How do you grip a surface that offers little to bury? This site on a Fur family transcriptional regulator from Micrococcales mixes small helical side chains, such as alanine and valine, with loops carrying glutamates and histidines. A binder has to fit the nonpolar parts while compensating any polar groups it takes away from water.

The target sequence is: MPTQDAAAAPTGEGEAEWENAVHEAGLRMTEPRRRVLQALEQLGHATPEVLVAHLSAQGSPLPASTVYRNLESLARAGLVRHSHMHEGVAAYHLPTHGQHLHLVCRECGRVIEAAPDLARDLARNLHRAHGFDADVTHMAIDGRCSACREERIS

The starting design, an 89-residue minibinder, is: GEKFFEFLKKKKFKNEEEMIEFLREEFEKLKEKYEKVKSRREKRKVLYNMAQLIMVIDESAKGEPSEELRKELEKAAKEFVRLYKEVNR

A model of the two together, with the target as the first chain:
Amino acid sequence: MPTQDAAAAPTGEGEAEWENAVHEAGLRMTEPRRRVLQALEQLGHATPEVLVAHLSAQGSPLPASTVYRNLESLARAGLVRHSHMHEGVAAYHLPTHGQHLHLVCRECGRVIEAAPDLARDLARNLHRAHGFDADVTHMAIDGRCSACREERIS
Amino acid sequence: GEKFFEFLKKKKFKNEEEMIEFLREEFEKLKEKYEKVKSRREKRKVLYNMAQLIMVIDESAKGEPSEELRKELEKAAKEFVRLYKEVNR
């Protein structure tokens, strides 16, 4: 099974990179912390509830309080980020995973990860017109996915 | 969503057998609803309720479930993950 984006998308930077980041942040790599990071790498984006369910499915459950604490400490250290990928639902992801434009379907909540190059001209125009340096890797664009568009047409 | 979570939080269990029966019954209702709703948005709402159910049962066991409850949680979680990947395909 390919990653949740597509078979062509990378699966992430690998365990060595986030393991190094944990060490450089001065944190100890505990087993719960490793499991949370591994789950995020596998899922891309996940709420705490989804993380708990995923870990249970792997036969390696963690208490919900442990998941919440690890996400908070990792976020404080800059090793994970959270974003509002759905209306009012906060999801967590690894920082390297957020190097995409996020196309958010306002109808079904699907997130499509798109290449930041698609926003290159927009970023240039914003800089030229306003001196604004847009961070296209933290952008979310609301719209309607093709599946939802086709359902309304039918 | 929020109403289902409030319902779950009010639930009290006498023992693990009651937790297992509740998990099985509620998860099956959610699977039926998942198949019944047509839009991906509604399917995602049902999936979120599934994750909430699993989390609440896991929390009710206070981190030390019996082997039987652990296996039931794992079974529900595996089905949830399968459906989660299906909707996000």

Every structure and effect on binding here comes from computation, with nothing measured at the bench. Each variant is compared with the parent sequence, meaning the best design up to that point.

The first variant combines K10G in binder helix 1 with R44Q in helix 3. Neither old residue has assignable contacts, because the starting design cannot be placed reliably on the target. The pair is predicted to be advantageous and is carried forward. Neither Gly10 nor Gln44 touches the target consistently, so the contacts leave the gain unexplained.

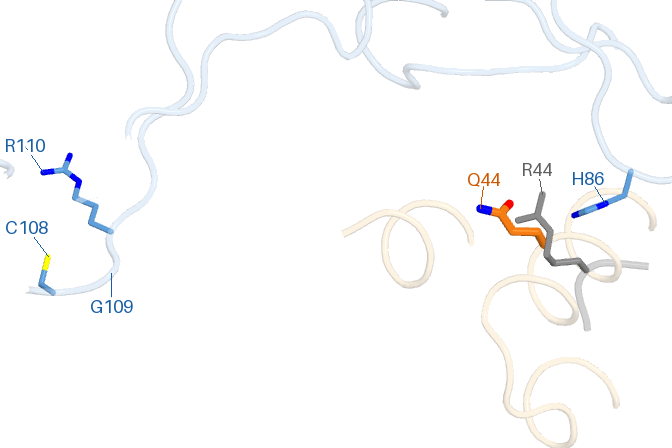
R44Q is shown near target His86, Cys108 and Arg110, with the old side chain gray, the new one orange and target residues blue. The close-ups each come from a single predicted structure, whose polar contacts are dashed; some don't hold up in repeat predictions, and the text doesn't count them.

Y48Q replaces a helix 3 tyrosine that rests against target Thr47, Glu49 and Val89. It is predicted to be tolerated, with no real gain, and is not kept. Gln48 only grazes target Thr47, Glu49 and Val50, and binder Tyr84 loses its hydrogen bond to the target's His45 backbone. Other contacts may compensate: binder Arg41 gains a salt bridge to target Glu107, and binder Gln44 settles against target Cys108.

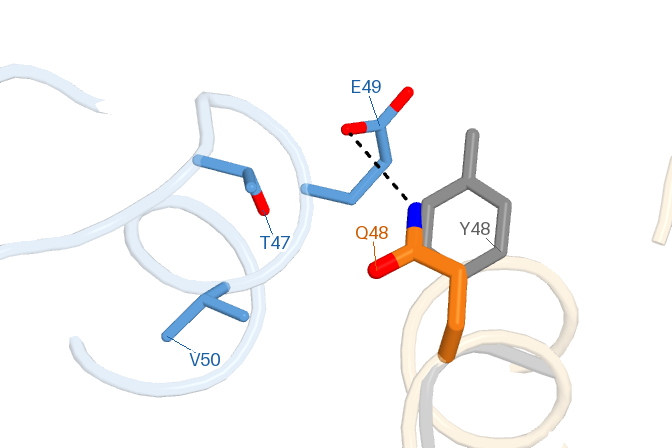
Y48Q appears beside target Thr47, Glu49 and Val50, with the old binder superimposed on the new pose.

Next come E2K in helix 1 and A77S, K78R and Y84F in helix 4. Glu2 has no stable contact, Ala77 sits against target Ser56 and Ala57, and Lys78 also meets Ala57. Tyr84 covers target Leu43 and Val50 while hydrogen bonding to the His45 backbone. The set is predicted to be severely damaging, leaving no reliable binding mode. Losing the tyrosine hydroxyl or adding polarity at position 77 could be responsible, but neither is isolated.

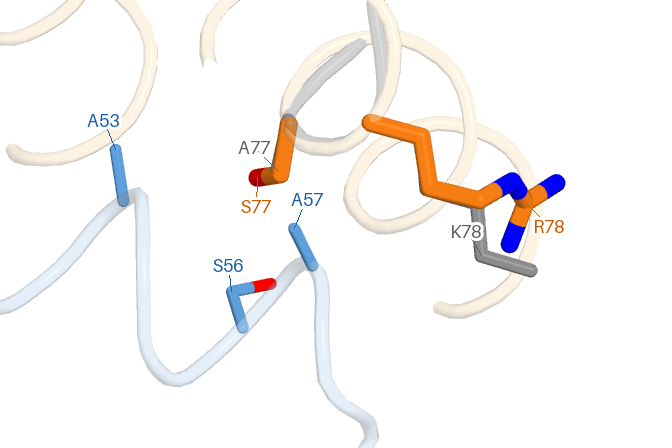
A77S and K78R are overlaid on the parent pose near target Ala53, Ser56 and Ala57.

E74D shortens a helix 4 glutamate that lightly brushes target Ser56, Ala57 and Gly59. This replacement is predicted to be damaging, and the binder's placement becomes uncertain. Such faint contacts hardly explain the result. The charge is unchanged, so aspartate's shorter reach or poorer helix propensity may be the cause.

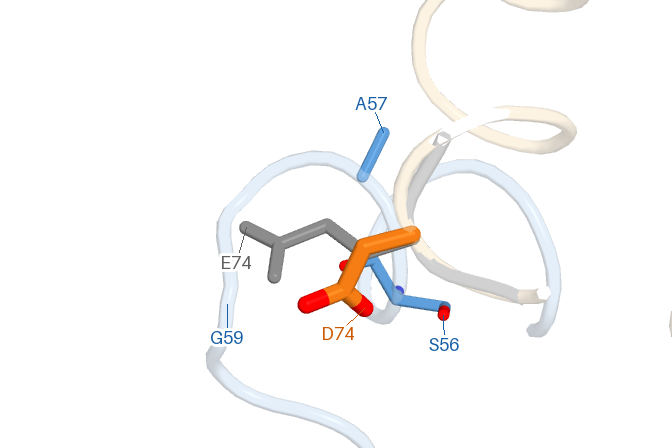
E74D is overlaid on the parent pose beside target Ser56, Ala57 and Gly59.

R41Y, Y48M, Q52F and E59G all fall along helix 3. Arg41 and Gln52 skim target His86 and Glu49 respectively, Tyr48 lies on target Thr47, Glu49 and Val89, and Glu59 meets target Ala64. The combination is predicted to be very damaging, and no dependable complex emerges. Glycine may loosen the helix, and phenylalanine is a poor partner for a carboxylate, though any of the four could contribute.

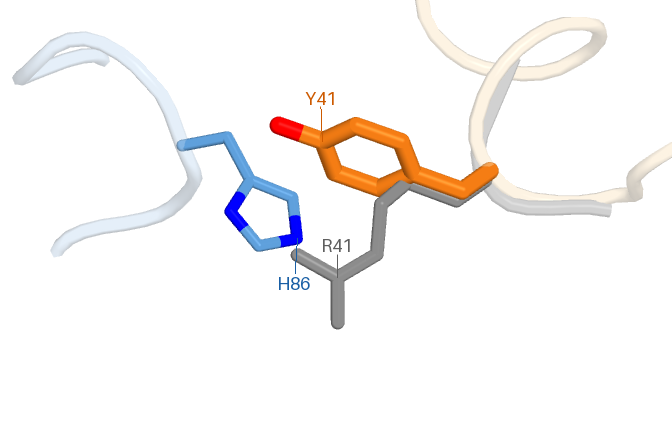
R41Y is drawn on the parent pose next to target His86.

In the variant with A51H and R70D, the outgoing helix 3 alanine nestles against target Glu49 and Val50, while the helix 4 arginine just reaches target Pro61. Together the replacements are predicted to be strongly damaging. The binder no longer docks convincingly, plausibly because an imidazole ring cannot fit where a methyl group sat, although the charge reversal may also matter.

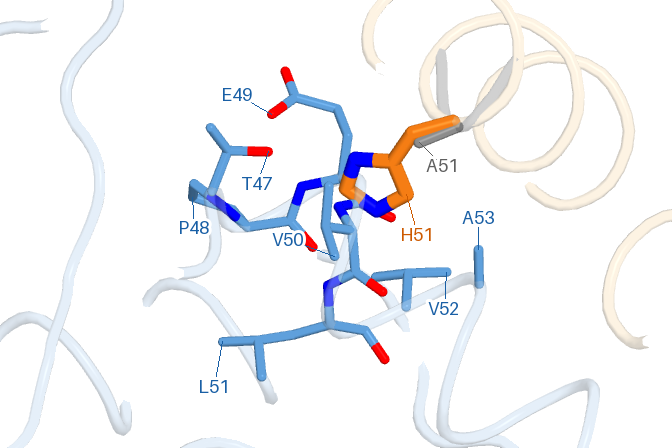
A51H is placed on the parent pose among target residues including Glu49, Val50 and Ala53.

D58Q exchanges a helix 3 aspartate that has no lasting target contact for a longer, neutral amide. It is predicted to be highly advantageous and joins the parent sequence. Gln58 hydrogen bonds to the backbone of target Leu62, and neighboring binder Glu59 gains a hydrogen bond to the backbone of target Ala64. Glutamine probably succeeds by supplying both extra reach and a hydrogen bond donor, which aspartate lacks.

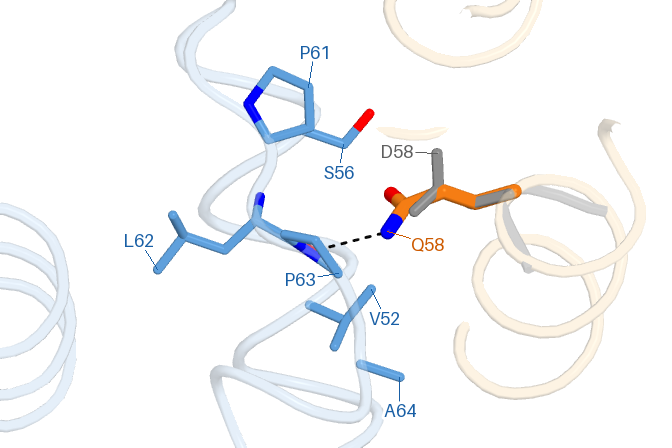
D58Q is shown near target Leu62, Pro63 and Ala64, with the old binder superimposed on the new pose.

I54Q and Q58H alter that glutamine, bonded to target Leu62, and an isoleucine one turn away that leans on target Ala53. The prediction is that they are badly damaging, with no trustworthy placement left. Histidine may not reproduce the amide's geometry, and a polar residue at position 54 would weaken a nonpolar contact.

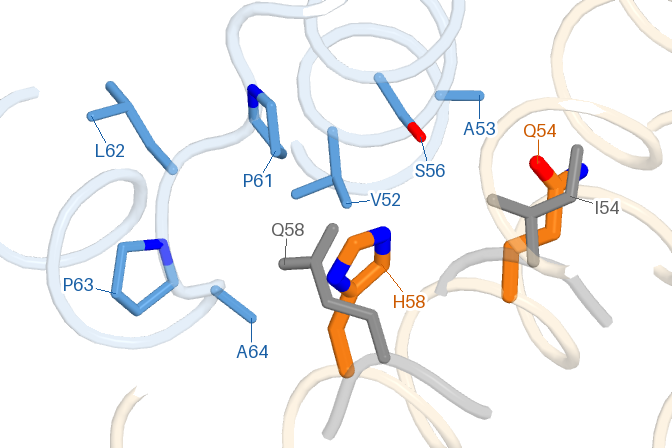
Q58H and I54Q appear with target Ala53, Ser56, Leu62 and their neighbors.

Another variant carries K45R, A51E, A77E and K78S. Binder Lys45 forms a salt bridge with target Glu87, Ala51 meets target Glu49 and Val50, Ala77 meets target Ser56 and Ala57, and Lys78 also touches Ala57. This is predicted to be severely damaging, and the complex loses its defined arrangement. The likeliest suspects are the carboxylates forced into alanine-sized spaces, one of them beside the target's own Glu49.

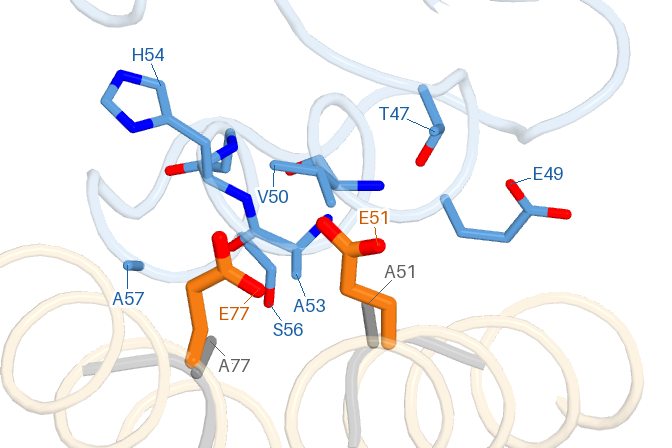
A51E and A77E are overlaid on the parent pose near target Glu49, Val50, Ser56 and Ala57.

Q44M, Y48Q, E59D and F80M arrive together. Gln44 grazes target Cys108, and Tyr48 contacts target Thr47, Glu49 and Val89, now with a hydrogen bond to Glu49. Glu59 lies against target Pro63 and Ala64, bonding to the latter's backbone, while Phe80 in helix 4 covers target Val50 and Ala53. The variant is predicted to be advantageous, and all four replacements are kept.

Gln48 hydrogen bonds to target Thr47 and Glu49. Met44 lightly touches target His45 and Cys108, Asp59 only skims target Ala64, and Met80 retains target Ala53. Elsewhere, binder Ser39 meets target Glu151, and binder Arg40 rests on target Cys108 while its backbone bonds to Glu151. A small repositioning may account for the gain. Y48Q alone was neutral in an earlier parent sequence, so it cannot simply take the credit.

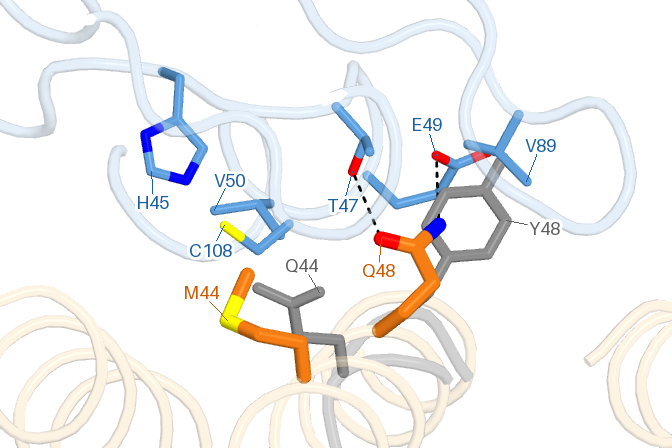
Y48Q and Q44M are shown with target His45, Thr47, Glu49, Val89 and Cys108.

E74D and A77R change two helix 4 residues that contact target Ala57, with Ala77 also fitting against target Ala53 and Ser56. The pair is predicted to be heavily damaging and yields no credible docking. E74D was already unfavorable alone, and arginine probably adds a clash where the two helices approach closely.

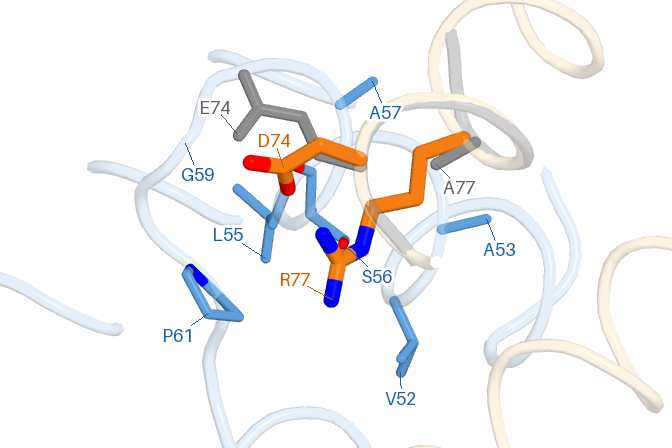
A77R and E74D are set on the parent pose by target Ala53, Ser56 and Ala57.

K12R, in a binder loop, and I57V, in helix 3, involve residues with no persistent target contact. They are predicted to be tolerated, leaving the parent sequence as it is. The new side chains also stay off the target, which fits conservative changes outside the interface.

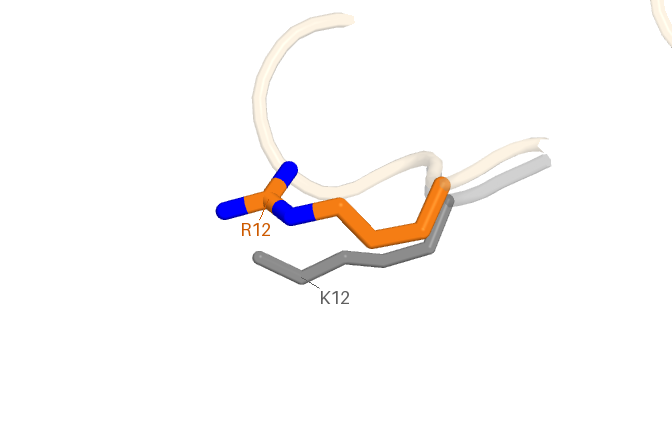
K12R is shown with no target residue near enough to draw.

Now consider S39D, R40S, R41K and Q48W. Binder Ser39, in the loop before helix 3, contacts target Glu151. Arg40 engages target Cys108 and Glu151, though it lies near the like-charged target Arg110. Arg41 rests on target His86 and pairs with Glu107, while Gln48 bonds to target Thr47 and Glu49. The set is predicted to be damaging. Asp39 and Ser40 disengage, Lys41 keeps only His86, and Trp48 lies on target Thr47 and Val89 without hydrogen bonds. The added aromatic surface apparently does not repay the lost polar interactions.

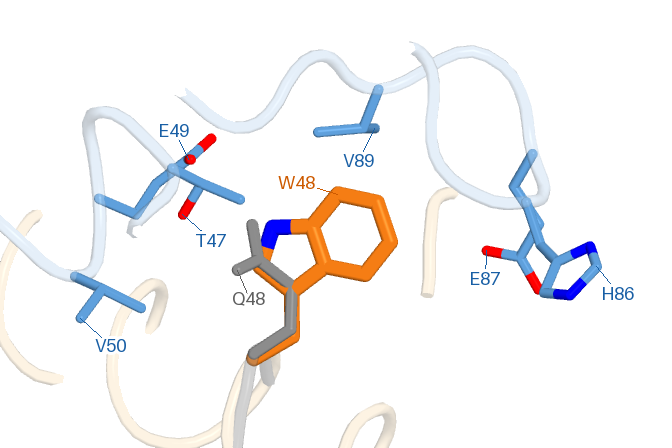
Q48W appears among target Thr47, Glu49, Val89 and nearby residues.

E74Q removes the charge from a binder side chain lying against target Ala57. Predicted to be tolerated, it is not adopted. Gln74 keeps that contact and adds a hydrogen bond to the Ala57 backbone, for no net benefit. Set beside E74D, this suggests that length or helix propensity matters more here than charge.

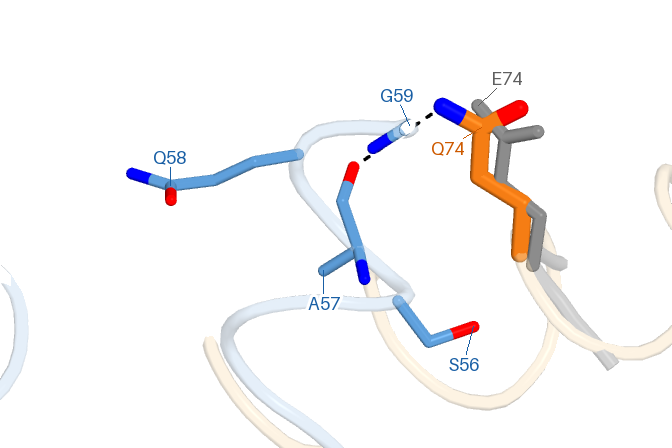
E74Q is shown beside target Ser56, Ala57, Gln58 and Gly59.

S39T is then paired with E74Q, at binder positions touching target Glu151 and Ala57 respectively. This variant is also predicted to be tolerated, and the parent sequence stands. Thr39 preserves the Glu151 contact, presumably because it is another small hydroxyl residue, and Gln74 again bonds to the Ala57 backbone.

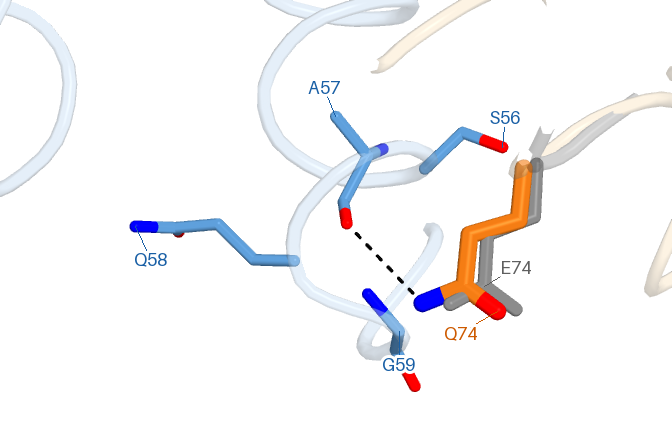
The E74Q replacement of this pair is drawn with target Ser56 through Gly59.

E2R reverses the charge of a helix 1 residue that marginally contacts target Glu87. The reversal is predicted to be tolerated and is not retained. One might expect a new salt bridge, but Arg2 finds no steady partner, suggesting that the position is too peripheral to matter.

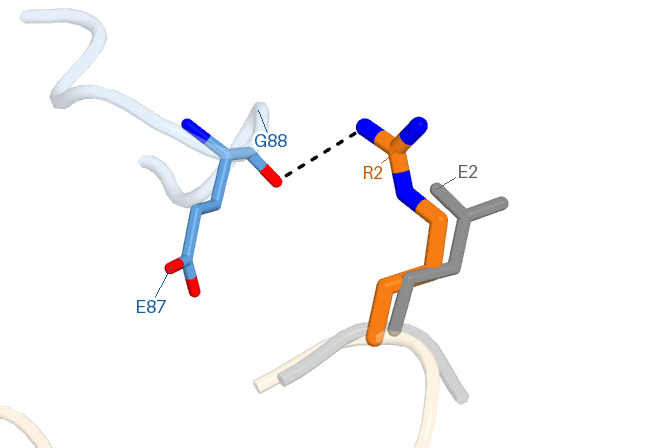
E2R is shown near target Glu87 and Gly88.

R41L, I54D, K78L and K85R span both contacting helices. Arg41 engages target His86 and Glu107, Ile54 sits on target Ala53, Lys78 meets target Ala57, and Lys85 has no regular partner. The outcome is predicted to be very damaging. Leu41 keeps His86 but loses the salt bridge, and Asp54 only brushes target Ala53 and Ser56. Leu78 still meets Ala57, and Arg85 grazes target His54. Binder Ser39 and Arg40 also release target Glu151, and binder Glu74 leaves Ala57. The missing ion pair and a charge at a nonpolar contact are both plausible causes.

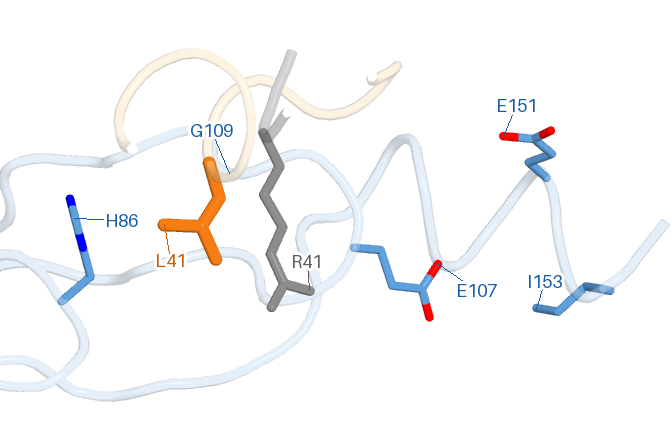
R41L appears with target His86, Glu107, Glu151 and Ile153.

E2H, R40E, R41Y and M55F make up a further variant. Glu2 skims target Glu87, Arg40 contacts target Cys108 and Glu151, Arg41 holds target His86 and Glu107, and Met55 in helix 3 lies across target Glu49, Val52 and Ala64. These replacements are predicted to be damaging. His2 remains marginal, Glu40 detaches, and Tyr41 rests on target His86 and Arg110 with no salt bridge. Phe55 adds target Tyr68 and binder Gln58 gains a hydrogen bond to target Ser56, but binder Ser39 and Gln52 lose target Glu151 and Glu49 respectively. The losses around the arginines probably outweigh the additions.

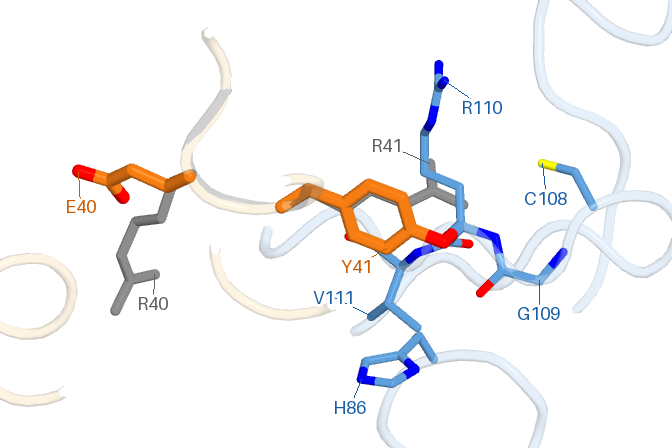
R41Y and R40E are shown near target His86, Cys108 and Arg110, with the old binder superimposed on the new pose.

The best design overall therefore carries K10G, R44M (by way of glutamine), Y48Q, D58Q, E59D and F80M. It has a confidently modelled interface and is predicted to bind far better than the start.

Its sequence is: GEKFFEFLKGKKFKNEEEMIEFLREEFEKLKEKYEKVKSRREKMKVLQNMAQLIMVIQDSAKGEPSEELRKELEKAAKEMVRLYKEVNR

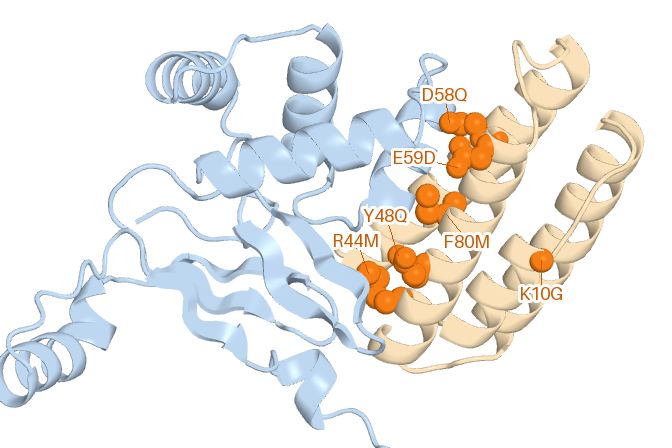
The final complex has the target in pale blue and the binder in pale orange, with side chains that differ from the start as orange spheres.

For this target, the predictions favor laying binder helices 3 and 4 closely against the target helix running from Glu49 to Ala57. That means alanines at binder positions 51 and 77, surrounded by nonpolar Ile54, Met55, Met80 and Val81, with Tyr84 and Asn88 hydrogen bonding to target His45. Neutral amides suit the polar contacts: binder Gln58, the best-supported single gain, reaches the target's Leu62 backbone, and binder Gln48 serves target Thr47 and Glu49. At the acidic loops, the favored arrangement pairs binder Arg41 and Lys45 with target Glu107 and Glu87, and keeps binder Ser39 and Arg40 against target Glu151.

Binder position 74 accepts glutamate or glutamine, while aspartate is disfavored. The predictions also argue against bulky or charged residues at 51 and 77, polar ones at 54, and removing the arginines at 40 and 41, although those warnings rest on variants with several replacements at once.